Biochemist: Which surface of the target, a CdiI immunity protein domain-containing protein from the Rhizobium/Agrobacterium group, does this nanobody cover?

The target is: MPEMDFNTWKNLPPVEDIAYRLRFATALAQSQDWNDYTARFIAANDDDGQMIKAARELFGDLETEERPILAAMLHAADFSGIADELSENMTWWRFSRIGGENATAVALAILRQRR

The starting nanobody is: QVQLQESGGGLVQAGGSLRLSCAASGYTVSGINMGWYRQAPGKEREFVAAIYVSGRTGYADSVKGRFTISRDNAKNTVYLQMNSLKPEDTAVYYCAAQVFEGGRAGEYWGQGTQVTVSS

The two are predicted to dock like this:
């Protein structure tokens, strides 16, 4: 079940689009499960924090409906502290404003069942 | 290592069409995310189009409906079909591949091909 949830999540259009803007789309496409996604994201960030730097810059450019998706992707990559920081205590308000594939992208990343 | 070779640029009148090609070696284009970017003189490089491993495509708002990105796995080549060209589309067009090697995310870029759209 976890592999099916991850495979569904990584192919959601908003997830693919944000990953591409982070220059992480191929790494996401190659990821086998949530643990692999997390390991690749952490590895890509080891070079002077470039993934987190890119995520901070992107967050400012995203539309209101896109911002919680990026925050959830950071959470799924074990960067929950950064996700909380970027959300500015507006997490539940942002979730209330999304639906469809955007809501699915957030929900699956939050659950990200490992094991 | 990925190597990218763009071709198909040139001079065209407004309203015309061009097809850009990006031949890849070192990776199979179906296994990586590919995109097109462009840069006009004195401006920042901007996103134009992407084709994902999934097959889904994405476009900048300024080119939606006019440009189409596609992939030919047999030729290991990605295309950008540009229709209804405007002078504002004048730029150097770059093909880019997003890769993940040795635990690092990165991008490979072609050398670019000039597109000039005259009035």
């Amino acid at each position: 079940m976890p592999e099916m949830d991850f495979n569904t999540w990584k192919n959601l259009p908003p997830v693919e689009d944000i990953a591409y803007r982070l220059r992480f789309a191929t790494a996401l496409a190659q990821s086998q499960d949530w643990n692999d996604y997390t390991a690749r994201f952490i590895a890509a960030n080891d070079d002077d924090g470039q993934m987190i730097k890119a995520a901070r810059e992107l967050f400012g450019d995203l539309e209101t409906e896109e911002r919680p998706i990026l925050a959830a992707m950071l959470h799924a990559a074990d960067f929950s502290g950064i996700a909380d920081e970027l959300s500015e205590n507006m997490t539940w308000w942002r979730f209330s404003r999304i639906g469809g594939e955007n809501a699915t992208a957030v929900a699956l990343a939050i659950l990200r069942q490992r094991r | 290592q990925v190597q990218l070779q763009e071709s198909g640029g040139g001079l065209v009148q407004a309203g015309g069409s061009l097809r850009l090609s990006c031949a890849a070696s070192g990776y199979t284009v179906s296994g990586i995310n590919m995109g097109w970017y462009r840069q006009a003189p004195g401006k920042e490089r901007e996103f134009v189009a992407a084709i994902y491993v999934s097959g889904r495509t994405g476009y900048a708002d300024s080119v939606k409906g006019r440009f189409t990105i596609s992939r030919d796995n047999a030729k290991n080549t990605v295309y950008l079909q540009m229709n209804s060209l405007k002078p504002e589309d004048t730029a150097v067009y770059y093909c880019a591949a997003q890769v993940f090697e040795g635990g690092r995310a990165g991008e490979y870029w072609g050398q670019g091909t000039q597109v000039t759209v005259s009035s």

Structural biologist: A mostly helical patch that includes the target's acidic E16 and D17, aromatic Y20, and the stretch from R23 to A27. Numbering runs sequentially along each chain and follows no antibody scheme. Every structure and binding effect here is predicted, not measured. Each variant is compared with the template, the best design so far.

Biochemist: Would G to S at binder position 103 leave binding unaffected?

Structural biologist: No, predicted binding drops sharply. G103 in CDR3 only grazes the target's A43 and A44, and the serine variant has no reliable placement. The loop may need glycine's small size or backbone freedom.

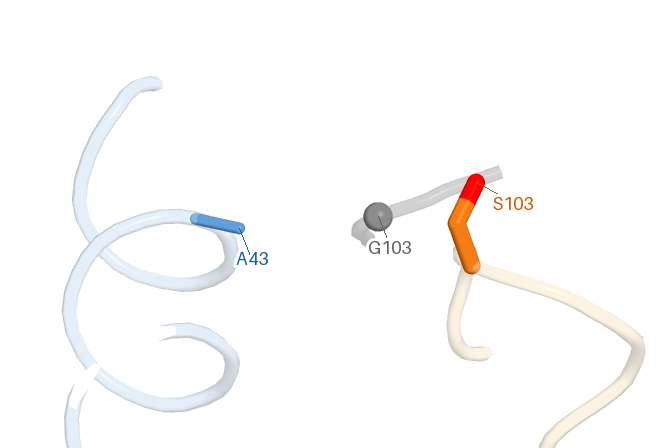
G to S at position 103 near target A43, with the old side chain gray, the new one orange and target residues blue. Each close-up shows one of several predicted models, with close polar atoms joined by dashes; a bond that most other predictions lack is treated as absent in the text.

Biochemist: Would V to N at position 99 hurt how the binder sticks?

Structural biologist: Yes, it's predicted to hurt badly. V99 in CDR3 merely brushes target T26, so its contacts don't explain why the complex becomes uncertain. Perhaps the hydrophobic valine supports the loop's shape.

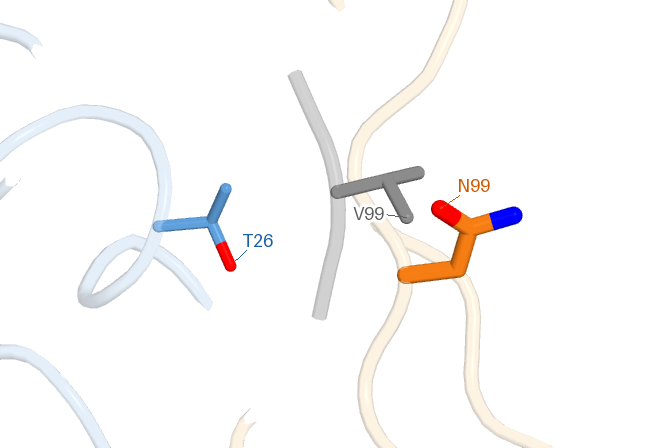
V to N at position 99, beside target T26.

Biochemist: Do G to Y at position 35 and F to W at position 100 reduce the binder's hold?

Structural biologist: Yes, the predicted hold is greatly reduced. In the template, CDR1's G35 lies at the edge of target Y20, and CDR3's F100 rests against target A27 and R40. Both substitutions add bulk, so crowding is plausible, but neither is isolated and the variant's bound arrangement is unclear.

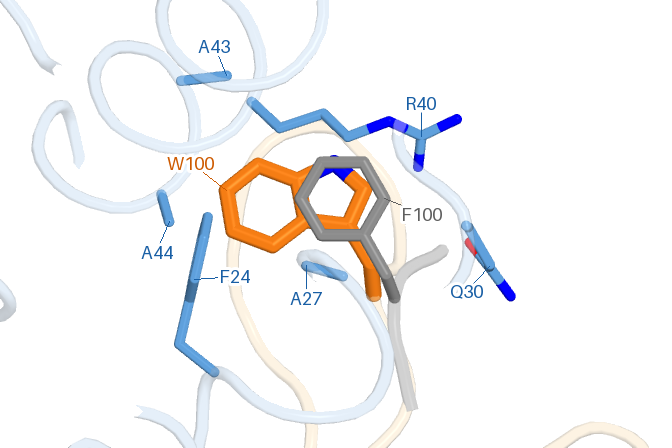
F to W at position 100, overlaid on the template's pose near target A27 and R40.

Biochemist: Tell me plainly whether Q to V at position 98 helps or harms.

Structural biologist: It harms predicted binding severely, leaving no trustworthy complex. Q98 in CDR3 hydrogen-bonds to the target's backbone at Y20, F24 and A25, and lies against its Y20 and R23. Valine's short, nonpolar side chain cannot make those bonds, which probably explains the loss.

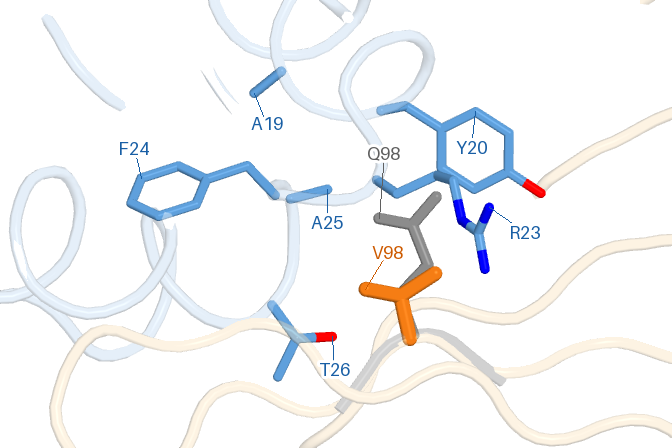
Q to V at position 98, overlaid on the template's pose among target Y20, R23, F24 and A25.

Biochemist: Is the variant with Y to F at position 52 predicted to bind more strongly?

Structural biologist: Yes, it appears to, and it becomes the template. This CDR2 ring still sits against target E16 and Y20, though the hydrogen bond to target D17 is gone. Elsewhere, binder G103 gains a backbone hydrogen bond with target A44. The hydroxyl's bond may not have repaid the cost of shedding water.

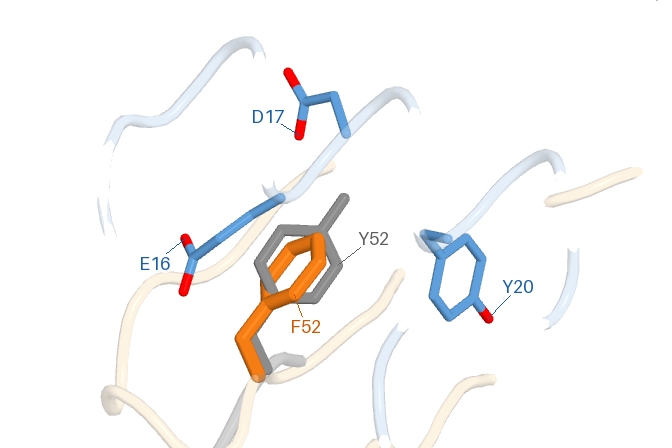
Y to F at position 52, with target E16, D17 and Y20.

Biochemist: Is it true that Q to D at position 98 with E to L at position 107 leaves binding unchanged?

Structural biologist: No, computed binding falls steeply, with no convincing fit. Aspartate is shorter than glutamine and lacks its hydrogen-bond donor, while leucine cannot keep the salt bridge from CDR3's E107 to target R23. Either could be responsible.

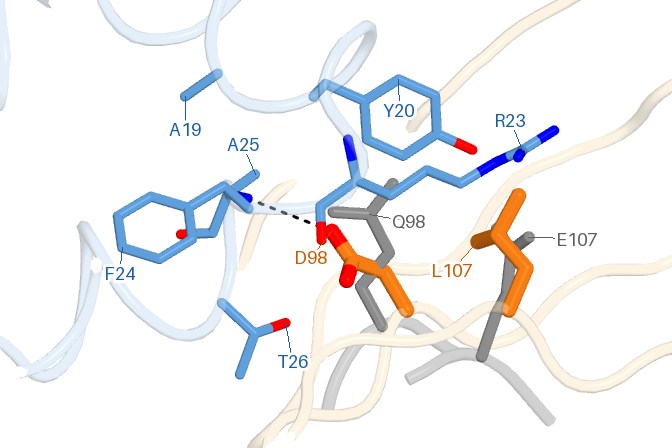
Q to D at position 98 and E to L at position 107, near target Y20, R23 and F24.

Biochemist: Would Q to E at position 98 alone hurt?

Structural biologist: Yes, it's predicted to hurt greatly, and the binder's placement becomes uncertain. Glutamate has glutamine's reach but replaces the amide with a charged group that only accepts hydrogen bonds. That suggests length alone does not satisfy the target's backbone here.

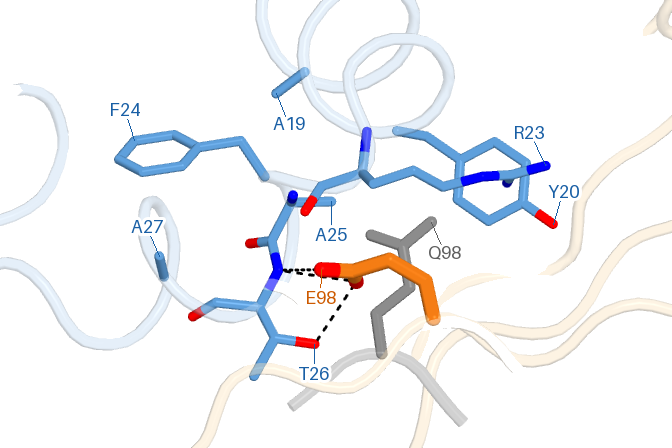
Q to E at position 98, with target Y20 and R23 through A27.

Biochemist: Do I to S at position 32 and E to D at position 107 loosen the hold?

Structural biologist: Yes, the modelled hold is far weaker, without a dependable structure. Serine offers less surface than CDR1's I32 lays against target T26, and aspartate keeps the charge but may fall short of target R23. Their effects can't be separated.

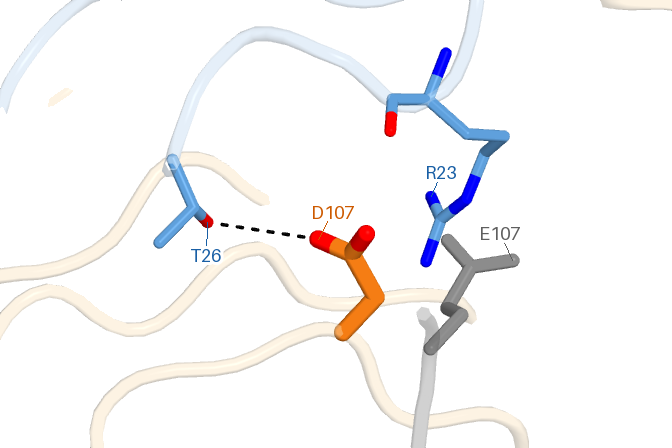
E to D at position 107, with target R23 and T26.

Biochemist: Does Q to E at position 98 with E to L at position 107 help or harm?

Structural biologist: It harms predicted binding heavily, and no clear binding mode emerges. The binder gives up both the amide facing the target's backbone and the charge paired with target R23. Glutamate at 98 is already very damaging alone, so this says little about leucine.

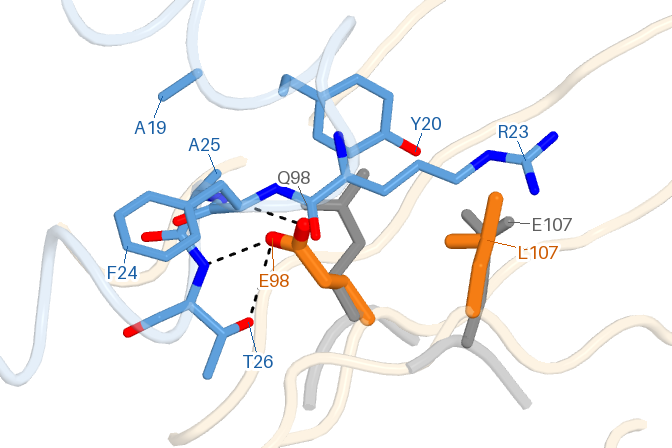
Q to E at position 98 and E to L at position 107, around target Y20, R23 and A25.

Biochemist: Is I to H at position 32 expected to strengthen binding?

Structural biologist: No, that variant is predicted to bind more weakly. Histidine contacts target T26 as isoleucine does, but the backbone bond between binder G103 and target A44 disappears. A flat, more polar ring may seat the binder differently.

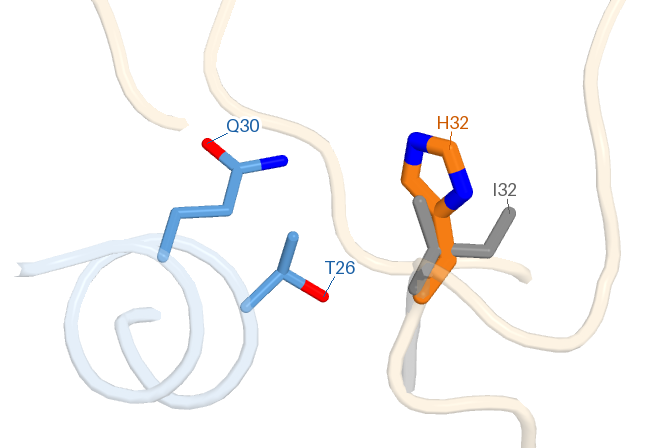
I to H at position 32, beside target T26 and Q30.

Biochemist: Would S to G at position 54 with A to V at position 105 leave binding unaffected?

Structural biologist: Yes, essentially unaffected in the prediction, so the template stays. Valine in CDR3 nestles against target R23, F24 and M51, where alanine makes little contact. However, CDR2's S54 no longer bonds to target E16, binder N33 leaves target Y20, and binder Q98 loses its bond to target F24. Gains and losses may cancel.

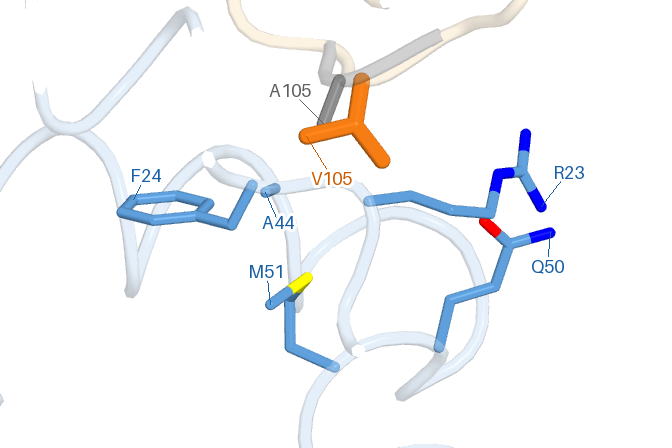
A to V at position 105, among target R23, F24 and M51.

Biochemist: Would S to N at position 54 and G to K at position 58 hurt how it sticks?

Structural biologist: No, they're predicted to help, and both enter the template. Asparagine keeps serine's hydrogen bond to target E16 and adds one to target N11. Lysine forms a salt bridge with target D17, where glycine has no stable contact. Both seem suited to CDR2's polar, acidic surroundings, though their shares are unknown.

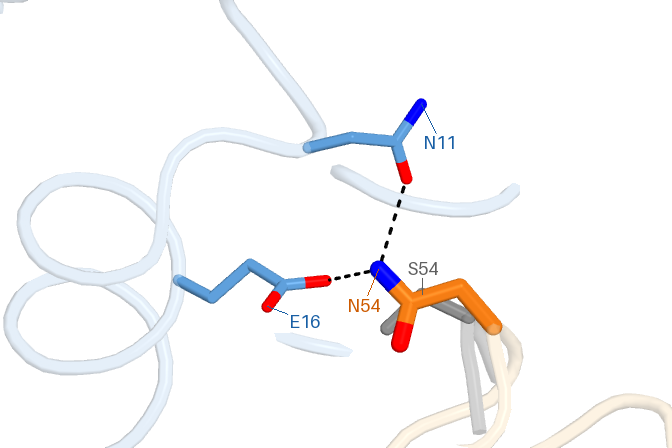
S to N at position 54, with target N11 and E16.

Biochemist: Do G to T at position 31 and N to A at position 33 reduce the hold?

Structural biologist: No, the predicted hold becomes firmer, and this is the new template. Threonine, like glycine, only skims target T26 and Q30. Alanine retains the contact with target Y20 and the backbone bond to target T26, but relinquishes target A25, which binder F52 now meets. A smaller residue may let that ring settle closer, but neither substitution can be credited alone.

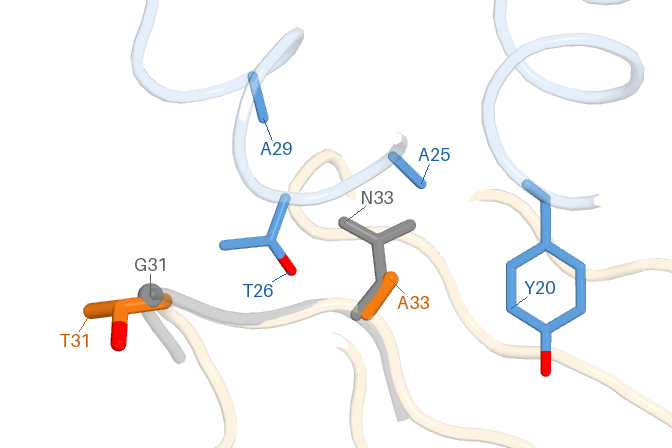
G to T at position 31 and N to A at position 33, near target Y20, A25 and T26.

Biochemist: Tell me whether Q to E at position 98 with F to Y at position 100 helps or harms.

Structural biologist: It harms, by the prediction. Glutamate bonds to the target's backbone from F24 to T26 but loses glutamine's contacts with target Y20. Tyrosine keeps phenylalanine's contacts, adding target F24 and a hydrogen bond to the backbone of target R40. Extra contacts evidently don't guarantee improvement.

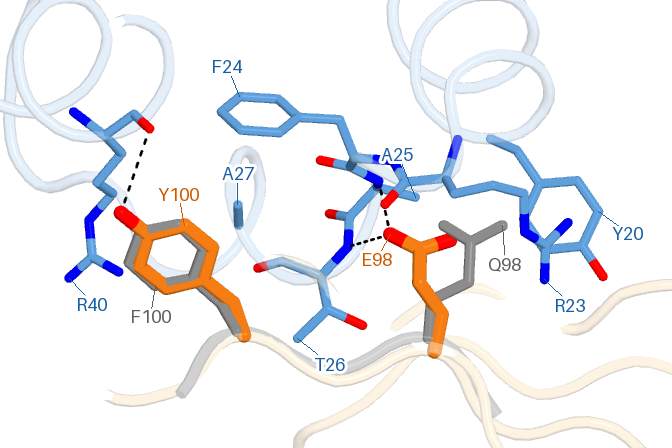
Q to E at position 98 and F to Y at position 100, with target Y20, F24, A27 and R40.

Biochemist: With N to S at position 54 and Q to E at position 98, does the variant lose or gain affinity?

Structural biologist: It loses predicted affinity. Serine keeps the bond to target E16 but not N11, and glutamate again lets go of target Y20. Binder G103 also loses its bond to target A44. Any of these might contribute.

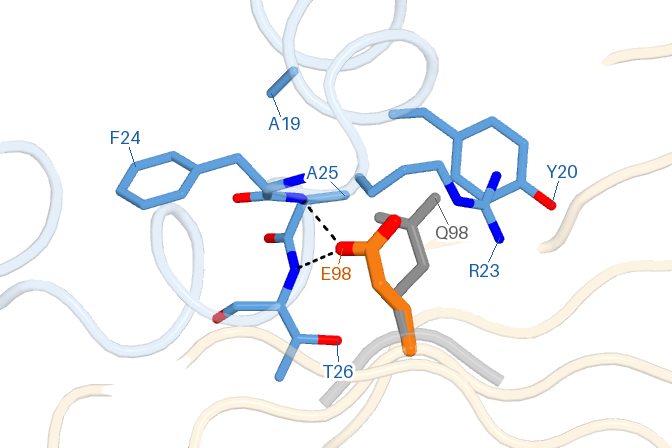
Q to E at position 98, beside target Y20, F24, A25 and T26.

Biochemist: Are G to M at position 35 and F to Y at position 52 predicted to strengthen binding?

Structural biologist: No, predicted binding is far weaker, with no credible complex. Tyrosine restores a hydroxyl to the ring facing target E16, Y20 and A25, which the starting design accommodates. I therefore suspect methionine crowds target Y20 where glycine leaves room, though position 35 never changes alone.

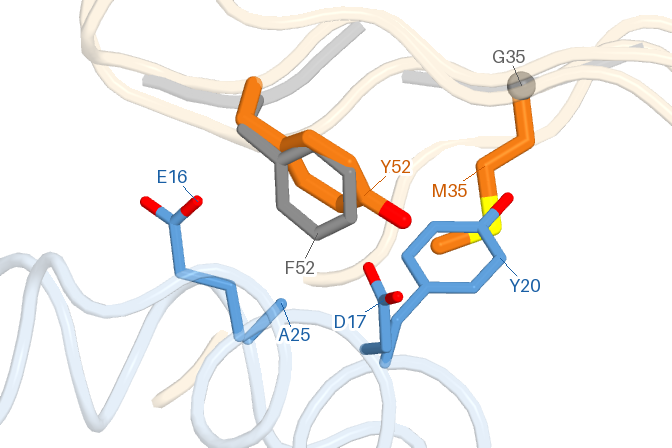
G to M at position 35 and F to Y at position 52, overlaid on the template's pose near target E16, D17 and Y20.

Biochemist: Would F to Y at position 52 with R to Y at position 56 leave binding as it is?

Structural biologist: No, computed binding drops. Binder Y52 regains its bond to target D17 but loses target A25. Binder Y56 still touches target P13, yet lacks arginine's bond to that backbone and its salt bridges to target E16 and D17. Removing positive charge there probably adds to the hydroxyl's cost.

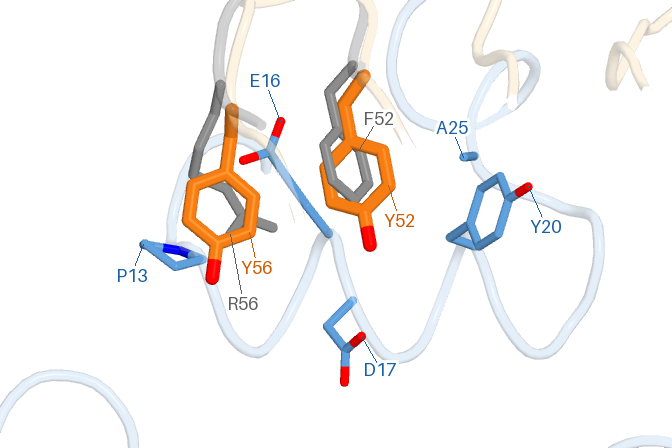
F to Y at position 52 and R to Y at position 56, with target P13, E16, D17 and Y20.

Biochemist: Would Q to E at position 98 alone hurt on the current template?

Structural biologist: Yes, it's predicted to hurt, though less drastically than on the earlier template. Glutamate bonds to the target's backbone from F24 to T26, but its contacts with target Y20 vanish, as does binder G103's bond to target A44. Plausibly, the backbone carbonyl of target Y20 needs glutamine's donor.

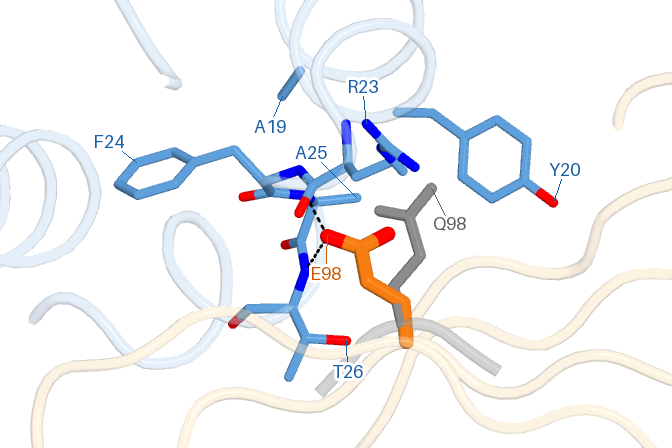
Q to E at position 98, among target A19, Y20 and R23 through T26.

Biochemist: Which design is best overall?

Structural biologist: The one carrying T31, A33, F52, N54 and K58. Its modelled interface is confident, and it is predicted to bind far better than the start.

Its sequence is: QVQLQESGGGLVQAGGSLRLSCAASGYTVSTIAMGWYRQAPGKEREFVAAIFVNGRTKYADSVKGRFTISRDNAKNTVYLQMNSLKPEDTAVYYCAAQVFEGGRAGEYWGQGTQVTVSS

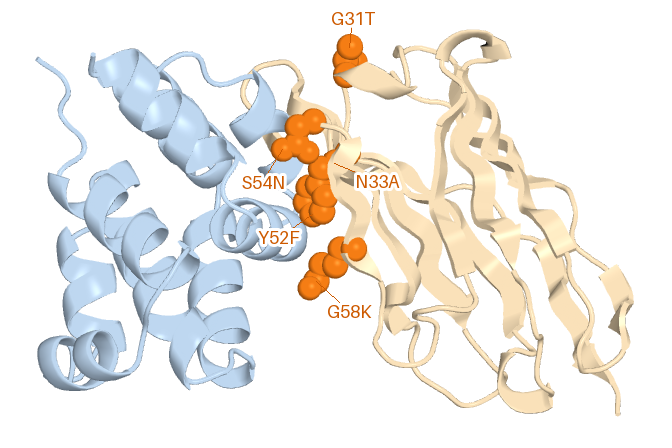
The whole final complex, with the target pale blue, the binder pale orange and side chains that differ from the start as orange spheres.

Biochemist: What does this target want from a binder?

Structural biologist: The predictions favor glutamine at binder position 98, bonding to the target's backbone, and a largely hydrophobic surround for target Y20, supplied by binder A33, Y37, F47, A50 and F52. At 52, phenylalanine outperforms tyrosine. Facing target E16 and D17, they favor positive charges and hydrogen-bond donors, namely binder R56, K58 and N54. That evidence comes from paired substitutions, as does the support for T31, A33 and keeping E107 opposite target R23.

They also favor retaining the binder's hydrophobic I32 and V99, and glycine at 103 and probably 35. They argue against bulk at those glycines, polar replacements at 32 or 99, and above all an acid or valine in place of Q98.